Refining a minibinder against a SOUL heme-binding protein

The target, a SOUL heme-binding protein from Opitutae or possibly one domain of it, has this sequence: MRVYLFLIALVSSAMATEQAFPPSPVGNPELKTLPAGLLLRASAVGNYFEESNRLFRPLFSYISSHEIAMTTPVEAKIEGAAMSFWVSEGQRAKITASTAAVEVVEIPQRWVASLGDRGSYSANNFVKTRDRLLAWLGPRKDVEAAGVPYAVYWNGPLTPGFLKRFEVHIPVRSASQRQSP

The starting binder, a 94-residue minibinder, has this one: QKQEKKIIIIIVMKLQLKLQKLMQILIIIMKEIEKESSDGGGDAKKIEKILKKIRPEMFQILFQMSQKLDEYEDKMEDEEDDDDDDDDDDDEEQ

In silico complex, binder last:
Amino acid sequence: MRVYLFLIALVSSAMATEQAFPPSPVGNPELKTLPAGLLLRASAVGNYFEESNRLFRPLFSYISSHEIAMTTPVEAKIEGAAMSFWVSEGQRAKITASTAAVEVVEIPQRWVASLGDRGSYSANNFVKTRDRLLAWLGPRKDVEAAGVPYAVYWNGPLTPGFLKRFEVHIPVRSASQRQSP
Amino acid sequence: QKQEKKIIIIIVMKLQLKLQKLMQILIIIMKEIEKESSDGGGDAKKIEKILKKIRPEMFQILFQMSQKLDEYEDKMEDEEDDDDDDDDDDDEEQ
């Protein structure tokens, strides 16, 4: 019992990290607009859940060497693996150029369907939450999927799996063009 | 065995906690070395550079342990779906 309380306290201290946007509620799918901003991105061929260790290292080394504060969330592209860190607006001046391992990416405002959930950052949990979000999105007549689903991870490596929060995002667009007279 | 998997989870959590403690100690040392480096100490600047290299390696280890624990938790959830636990009740006749 004391070990878990101590671990929770340490995780709570680490969770005082700047958020790029508000997390989605657990269990309640929504449409939301993500802000424009600056990302640091590492990419690999293959699946994110097999490559994530290889992606984390160059990203964390980059922010450490540039004295850039860690933010949340971390975005994960699953197939054609990529991990992206948000750079807060106040940290932009610490960014230099892209390196071979870390791409500096300006990203526009994005519109997404989003479903928040709790649990381990695993392929199984991604698929379960993705499928629930697809089921919610499919019958809608106002929007349609416009891109590949991806994961959004809110907690760092110090958070136990049962306390972790994540989201699945699906890029969307207006469904006005699917209608045929 | 369910008991063995519980023990492994506890062991991994204890190891993760020990690594967290080592990381907190490293952070404290880095702050002290940074102060001495700012005072113009050439050796302190060299030590600061070394510690800045070590910190990302420590976080990489924490990330790897977290991913392993997540993977193990998934395997335990898959094994909880066994529904053959009623076999012992069928043989008793009143």

The site includes a helical face of the target bearing Ser52, Asn53, Phe56, Arg57 and Phe60. Loops supply Pro157, Leu158 and Lys164, along with a polar stretch from Ser120 to Ser122. The binder lays its second helix across these features, while its first helix reaches Pro157 and Leu158.

Every structure and every effect on binding described here is computed, not measured. Each mutant is compared with the parent, the best design up to that point, and the swapped residues always belong to the binder.

1. Pro56 to Thr and Phe59 to Tyr change two residues of the second helix that rest against target Phe60. The pair is predicted to tighten the binder's hold, and this mutant becomes the parent. Thr56 stays against Phe60 and adds a hydrogen bond to target Ser64, while Tyr59 spreads across target Phe56, Phe60 and Pro157. Nearby, binder Gln60 rearranges its hydrogen bonds and binder Phe63 loses touch with Pro157. Both the new hydrogen bond and the broader aromatic contact could help, but their shares cannot be separated.

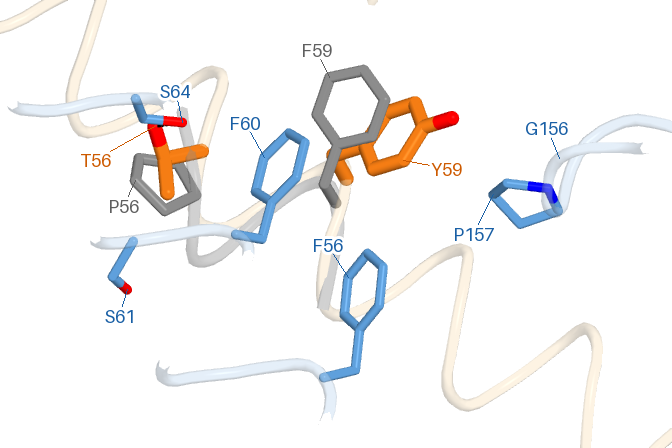
Phe59 to Tyr and Pro56 to Thr near target Phe56, Phe60, Ser64 and Pro157, with old side chains in gray, new ones in orange and target residues in blue. Here and below, any dashes link polar atoms that lie close in one sampled model; the description keeps to bonds found in a majority of the models.

2. Glu71 to Lys reverses the charge of a residue with no lasting contact to the target. Predicted affinity is essentially unaltered, so the parent stays. Lys71 forms a salt bridge with target Glu50, but hydrogen bonds from binder Gln60 to target Arg57 and from binder Asp78 to target Asn124 disappear. These changes may cancel, or the bridge may be worth little, as is common for ion pairs exposed to water.

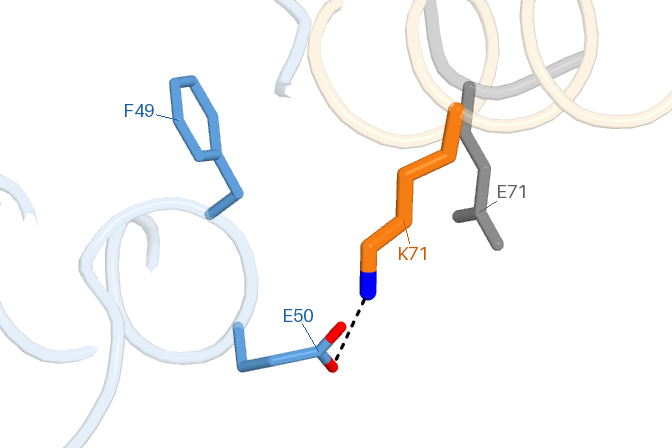
Glu71 to Lys, with target Phe49 and Glu50.

3. Asp70 to Asn neutralizes a residue that lies against target Ser120 and Tyr121, hydrogen-bonds to the Tyr121 backbone and pairs with target Lys164. Mutant and parent come out about equivalent in the model, and the swap is not kept. Asn70 gives up the salt bridge, retains the backbone bond and leans toward target Ser122, while contacts around target Phe56, Pro157 and Leu158 reshuffle. The negative charge appears dispensable when a similarly shaped polar group replaces it.

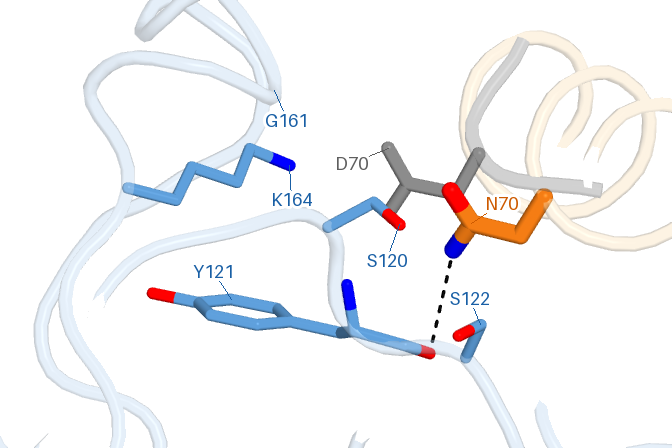
Asp70 to Asn beside target Ser120, Tyr121, Ser122 and Lys164.

4. Gln16 to Lys alters a first-helix residue that hydrogen-bonds to the backbone of target Pro157. The swap seems to help predicted binding and is carried forward. Lys16 bonds to the same backbone, so the contacts alone do not explain the gain. A charged amino group may simply be a better partner for the carbonyl oxygen there.

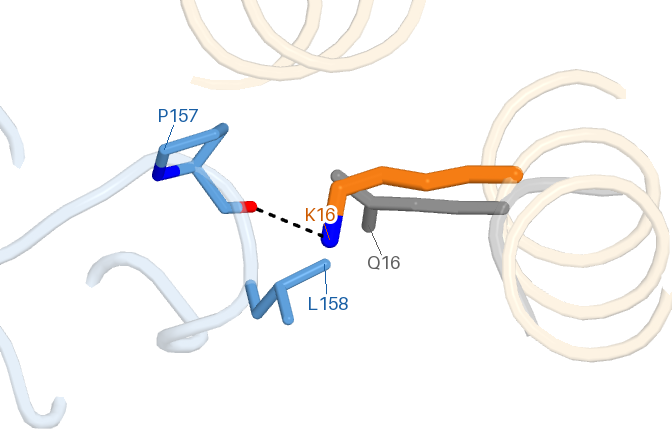
Gln16 to Lys, with target Pro157 and Leu158.

5. Met23 to Trp enlarges a residue that does not engage the target, and Leu62 to Ile reshapes one nestled against target Pro157 and Leu158. The modelled hold remains much as it was, and neither swap is kept. Trp23 only grazes Leu158, Ile62 preserves both contacts, and binder Tyr59 now reaches Leu158 too. This loop seems to accept either aliphatic shape at position 62.

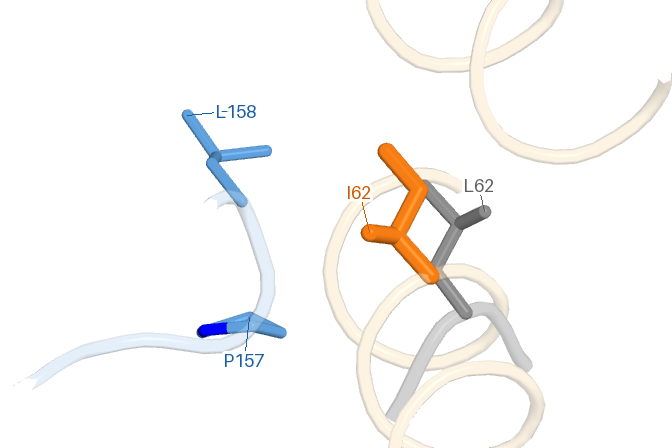
Leu62 to Ile next to target Pro157 and Leu158.

6. This mutant combines Gln20 to Ile, Gln60 to Ile and Asp78 to Asn. In the parent, Gln20 touches target Leu158, and Asp78 just brushes target Asn124. Gln60 lies over target Phe56, Arg57 and Phe60, hydrogen-bonding to Arg57 and Ser61. Predicted affinity improves, and all three swaps enter the parent. Ile20 still meets Leu158, Asn78 hydrogen-bonds to Asn124, and Ile60 covers Phe56, Arg57 and Phe60 without any hydrogen bonds. Nonpolar side chains plausibly suit these greasy surfaces better than glutamine does, although no swap is tested alone.

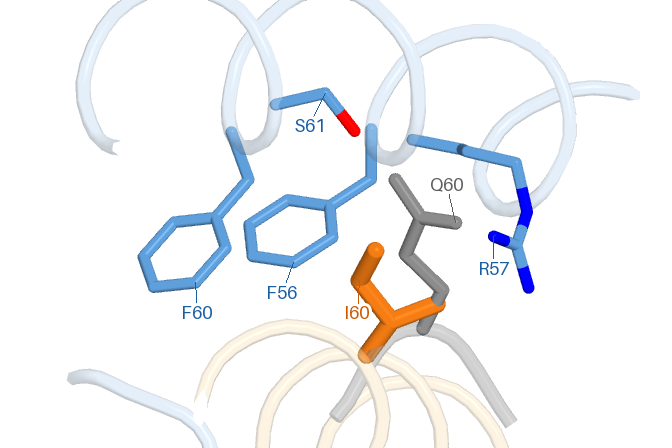
Gln60 to Ile among target Phe56, Arg57, Phe60 and Ser61.

7. Ile60 to Tyr, Ser66 to Tyr and Asp74 to Gln each put in a larger side chain. Ile60 covers target Phe56, Arg57 and Phe60, Ser66 touches target Pro157 and hydrogen-bonds to target Lys164, and Asp74 hydrogen-bonds to target Ser122. The prediction is far worse than for the parent, and the mutant is dropped. The model can no longer place the binder reliably, so there are no new contacts to interpret. Crowding by one or both tyrosines is a reasonable guess, but any of the swaps could be responsible.

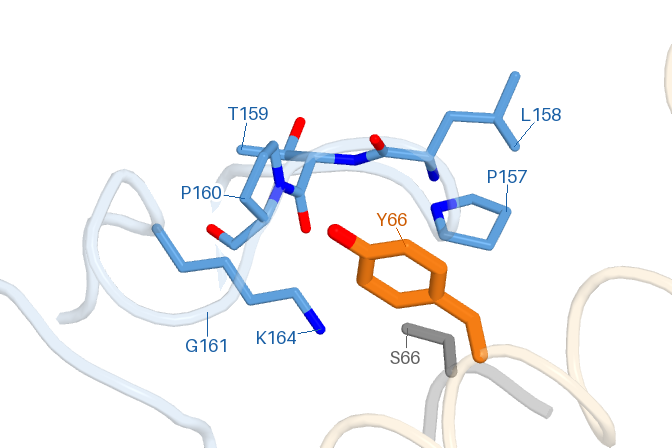
Ser66 to Tyr, with the target loop from Pro157 to Gly161 and Lys164.

8. Asp70 to Pro, Glu73 to Gln and Asp74 to Asn remove a cluster of acids. Asp70 engages target Ser120, Tyr121 and Lys164, while Glu73 and Asp74 hydrogen-bond to target Ser120 and Ser122, respectively. The combination seems to hurt predicted binding severely and is discarded. Pro70 merely rests against Ser120, Gln73 disengages, and Asn74 is left skimming target Asn124. Binder Ser66 also loses its bond to Lys164. The likely cause is the collapse of this polar network, perhaps aggravated by a proline distorting the helix.

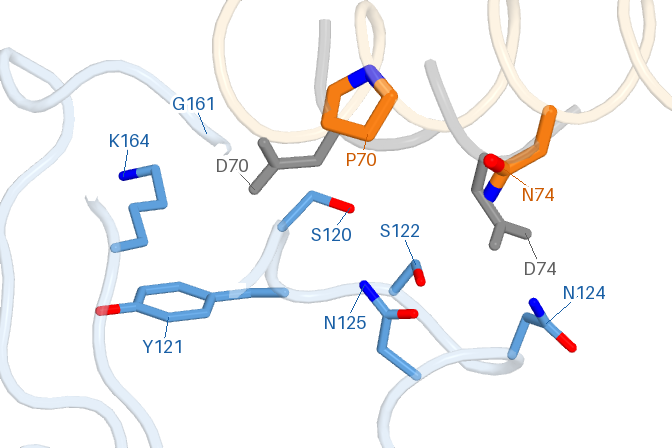
Asp70 to Pro and Asp74 to Asn near target Ser120, Tyr121, Ser122, Asn124 and Lys164.

9. Glu57 to Ile replaces the salt-bridge partner of target Arg57, and Tyr59 to Asp replaces the ring spanning target Phe56, Phe60 and Pro157. The computed hold is looser, so the parent stands. Ile57 finds no partner, and Asp59 reaches only Phe60. A short, charged side chain is probably a poor cover for this hydrophobic patch, though the lost salt bridge may also contribute.

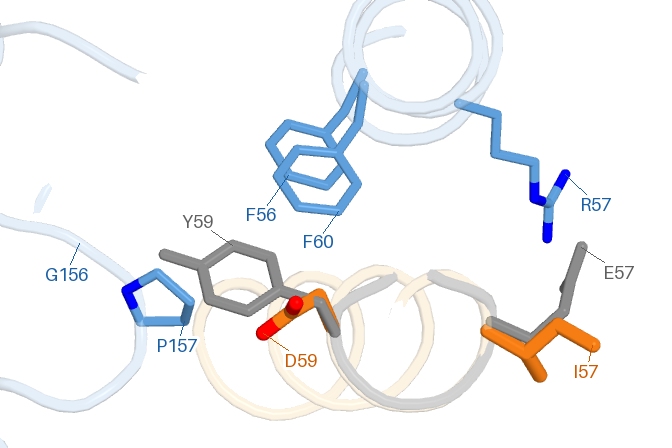
Tyr59 to Asp and Glu57 to Ile, with target Phe56, Arg57, Phe60 and Pro157.

10. Gln67 to Arg lengthens a residue that hydrogen-bonds to target Ser52, while Met76 to Leu changes one that makes no regular contact. Affinity is predicted to stay about the same, and neither swap is retained. Leu76 is likewise uninvolved. Arg67 keeps the Ser52 bond and gains one to the backbone of target Tyr121, but binder Asp70 loses its bonds to that backbone and to target Ser120. The arginine appears to take over a neighbor's job with little net benefit.

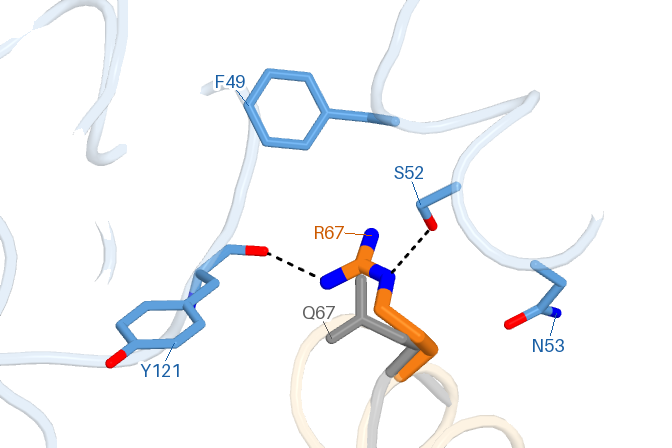
Gln67 to Arg near target Ser52, Asn53 and Tyr121.

11. Asp70 to Lys reverses the charge of the residue tied to target Ser120, Tyr121 and Lys164, and Asn78 to Ser shortens the partner of target Asn124. The model rates this mutant far below the parent, which stays in place. Lys70 still lies against Ser120 and Tyr121 but loses the polar bonds, and Ser78 lets go. Binder Glu73 also drops its bond to Ser120, and binder Ser66 turns from Lys164 to the backbone of target Pro157. Since neutral Asn70 is tolerated, repulsion from Lys164 and the wider loss of hydrogen bonds are likelier causes than the missing salt bridge alone. Ser78 may share the blame.

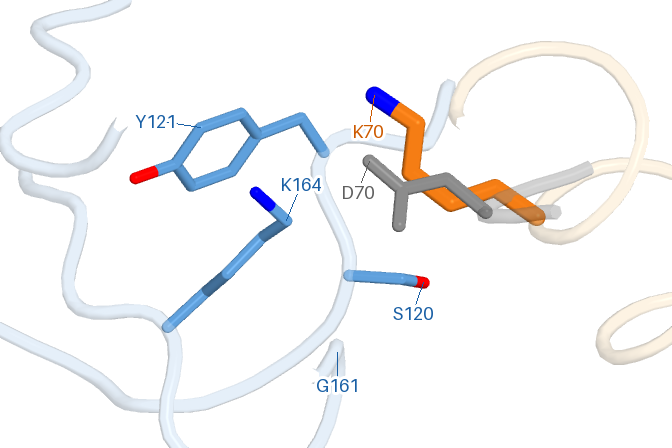
Asp70 to Lys, with target Ser120, Tyr121 and Lys164.

12. Ser66 to Asp adds a negative charge where the serine touches target Pro157 and hydrogen-bonds to target Lys164. The swap seems not to matter for predicted binding, and the parent is unchanged. Asp66 maintains the Pro157 contact and turns the hydrogen bond into a salt bridge. Lys164 already pairs with binder Asp70, so another acid may have little to add.

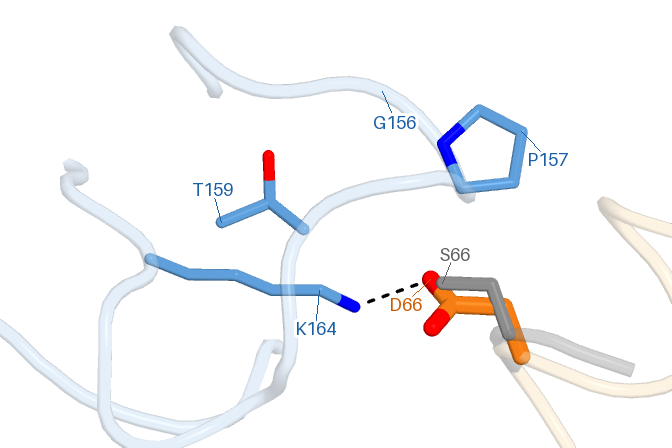
Ser66 to Asp near target Pro157, Thr159 and Lys164.

13. Met23 to Trp now appears by itself, at a first-helix position where methionine makes no persistent contact. It leaves the predicted hold about where it was and is set aside. As in mutant 5, the ring only skims target Leu158, probably burying too little surface to matter.

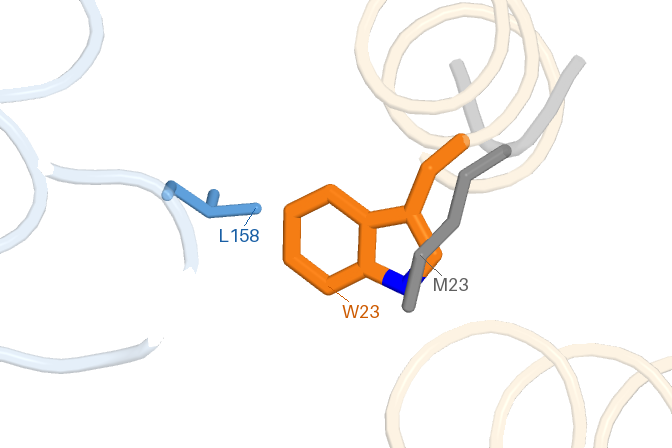
Met23 to Trp, with target Leu158.

14. Glu48 to Leu and Arg55 to Ile replace charged residues that do not engage the target. With them comes Ser66 to Asp, at the position touching target Pro157 and Lys164. Computed affinity improves, making this mutant the parent. Asp66 again forms its salt bridge, and binder Lys52 gains a hydrogen bond to the backbone of target Ser64, yet neither Leu48 nor Ile55 contacts the target. Because Asp66 alone makes little difference, the gain seems to require at least one of the other swaps. They may steady or subtly reposition the helix, but the contacts do not settle this.

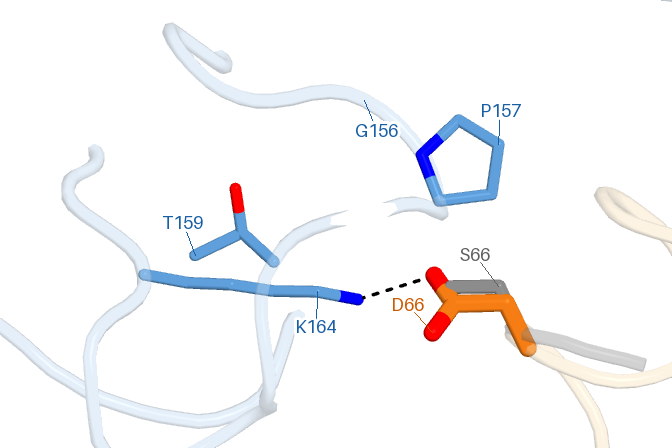
Ser66 to Asp, with target Gly156, Pro157, Thr159 and Lys164.

15. The swaps here are Leu62 to Asn, Gln64 to Glu and Glu73 to Asp. Leu62 sits against target Pro157 and Leu158, Gln64 touches target Asn53, and Glu73 hydrogen-bonds to target Ser120. The mutant is predicted to bind less well than the parent and goes no further. Asp73 preserves its bond, Glu64 adds a salt bridge to target Arg57, and binder Phe63 regains Pro157, but Asn62 retains only Leu158. A polar amide against this nonpolar loop is the likeliest liability, consistent with the tolerance of Ile62 in mutant 5.

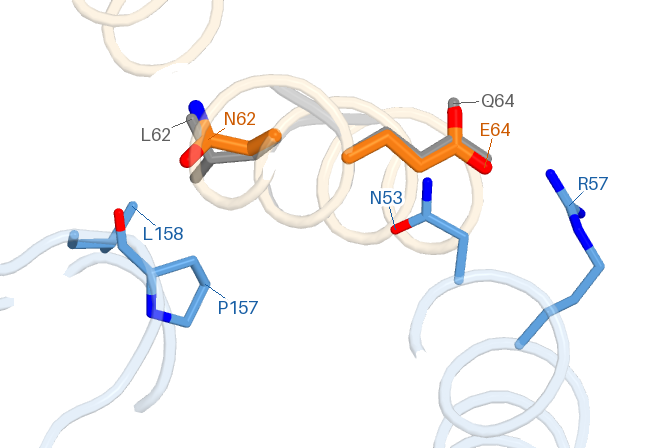
Gln64 to Glu and Leu62 to Asn, with target Asn53, Arg57, Pro157 and Leu158.

16. Glu57 to Pro changes the residue paired with target Arg57, and Glu77 to Trp changes one with no settled contact. Together they seem to hurt modelled binding, so both are dropped. Neither new residue engages the target, the binder shifts position, and its Lys52 loses the bond to the backbone of target Ser64. Proline may disturb the helix as well as removing the salt bridge. Mutant 9 also loses that bridge and fares worse, although each case includes a second swap.

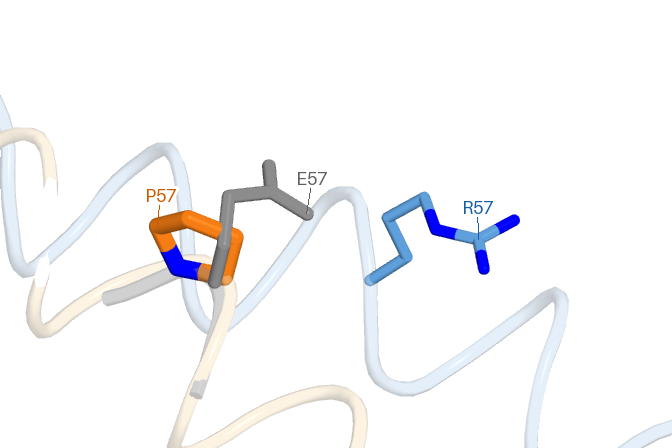
Glu57 to Pro, with target Arg57.

17. Tyr59 to His and Ile60 to Val shrink neighboring residues that together cover target Phe56, Arg57, Phe60 and Pro157. The predicted hold loosens, and the parent is retained. His59 touches only Phe60, while Val60 keeps Phe56 and Arg57 but falls short of Phe60. Binder Phe63 picks up target Met83, and binder Lys52 again loses its backbone bond. The smaller pair probably leaves the hydrophobic patch less well filled.

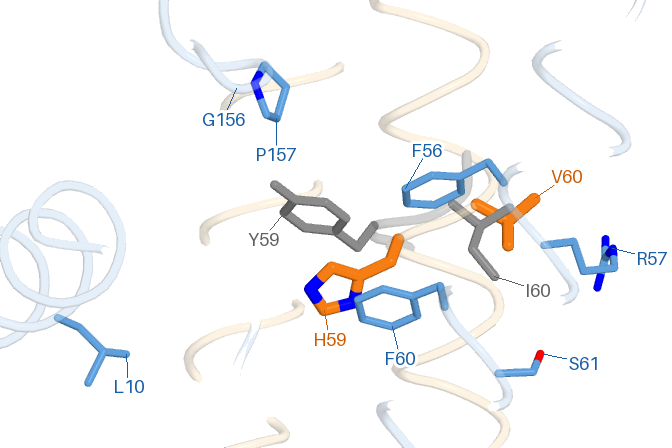
Ile60 to Val and Tyr59 to His near target Phe56, Arg57, Phe60 and Pro157.

The best design overall is mutant 14, which also carries the swaps of mutants 1, 4 and 6. It is predicted to bind far better than the starting design, with a confidently modelled interface.

Its sequence is: QKQEKKIIIIIVMKLKLKLIKLMQILIIIMKEIEKESSDGGGDAKKILKILKKIITEMYIILFQMDQKLDEYEDKMENEEDDDDDDDDDDDEEQ

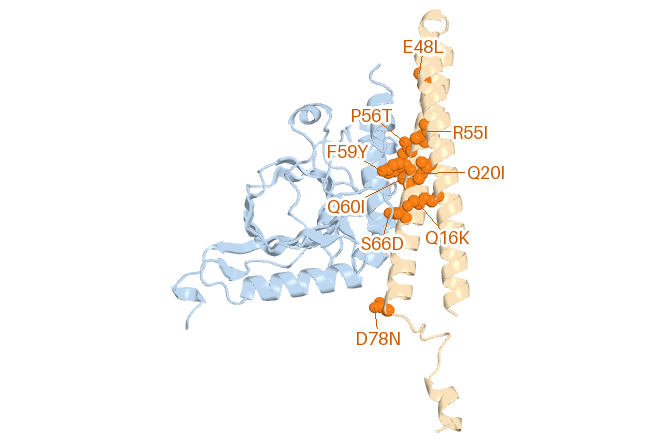
The final complex, with the target in pale blue, the binder in pale orange and the side chains that differ from the start as orange spheres.

The predictions favor a well-filled hydrophobic center. Over target Phe56 and Phe60, the preferred arrangement is a large aromatic at binder position 59 and a branched nonpolar residue at 60, as in Tyr59 and Ile60. The binder's Thr56 and Phe63 flank them, though Phe63 is never varied. Target Pro157 and Leu158 are best met by Leu or Ile at 62, with Ile at 20 and, as the one gain traced to a single swap, Lys at 16 bonding to the loop backbone.

Around that center, the predictions favor polar partners: Glu57 for target Arg57, Ser or Asp at 66 for target Lys164, Gln or Arg at 67 for target Ser52, and Asp or Asn at 70 for the target Tyr121 backbone. Binder Glu73 and Asp74 complete the network with target Ser120, Ser122 and Asn124. Leu48 and Ile55 accompany a predicted gain without touching the target.

The predictions disfavor smaller or more polar residues at 59, 60 and 62, tyrosines at 60 and 66 together, proline at 57 or 70, lysine at 70, and stripping the acids from 70, 73 and 74 at once. These warnings come from combined swaps, so the blame on any one is provisional. An added salt bridge or a glancing contact at the rim brings no predicted gain on its own.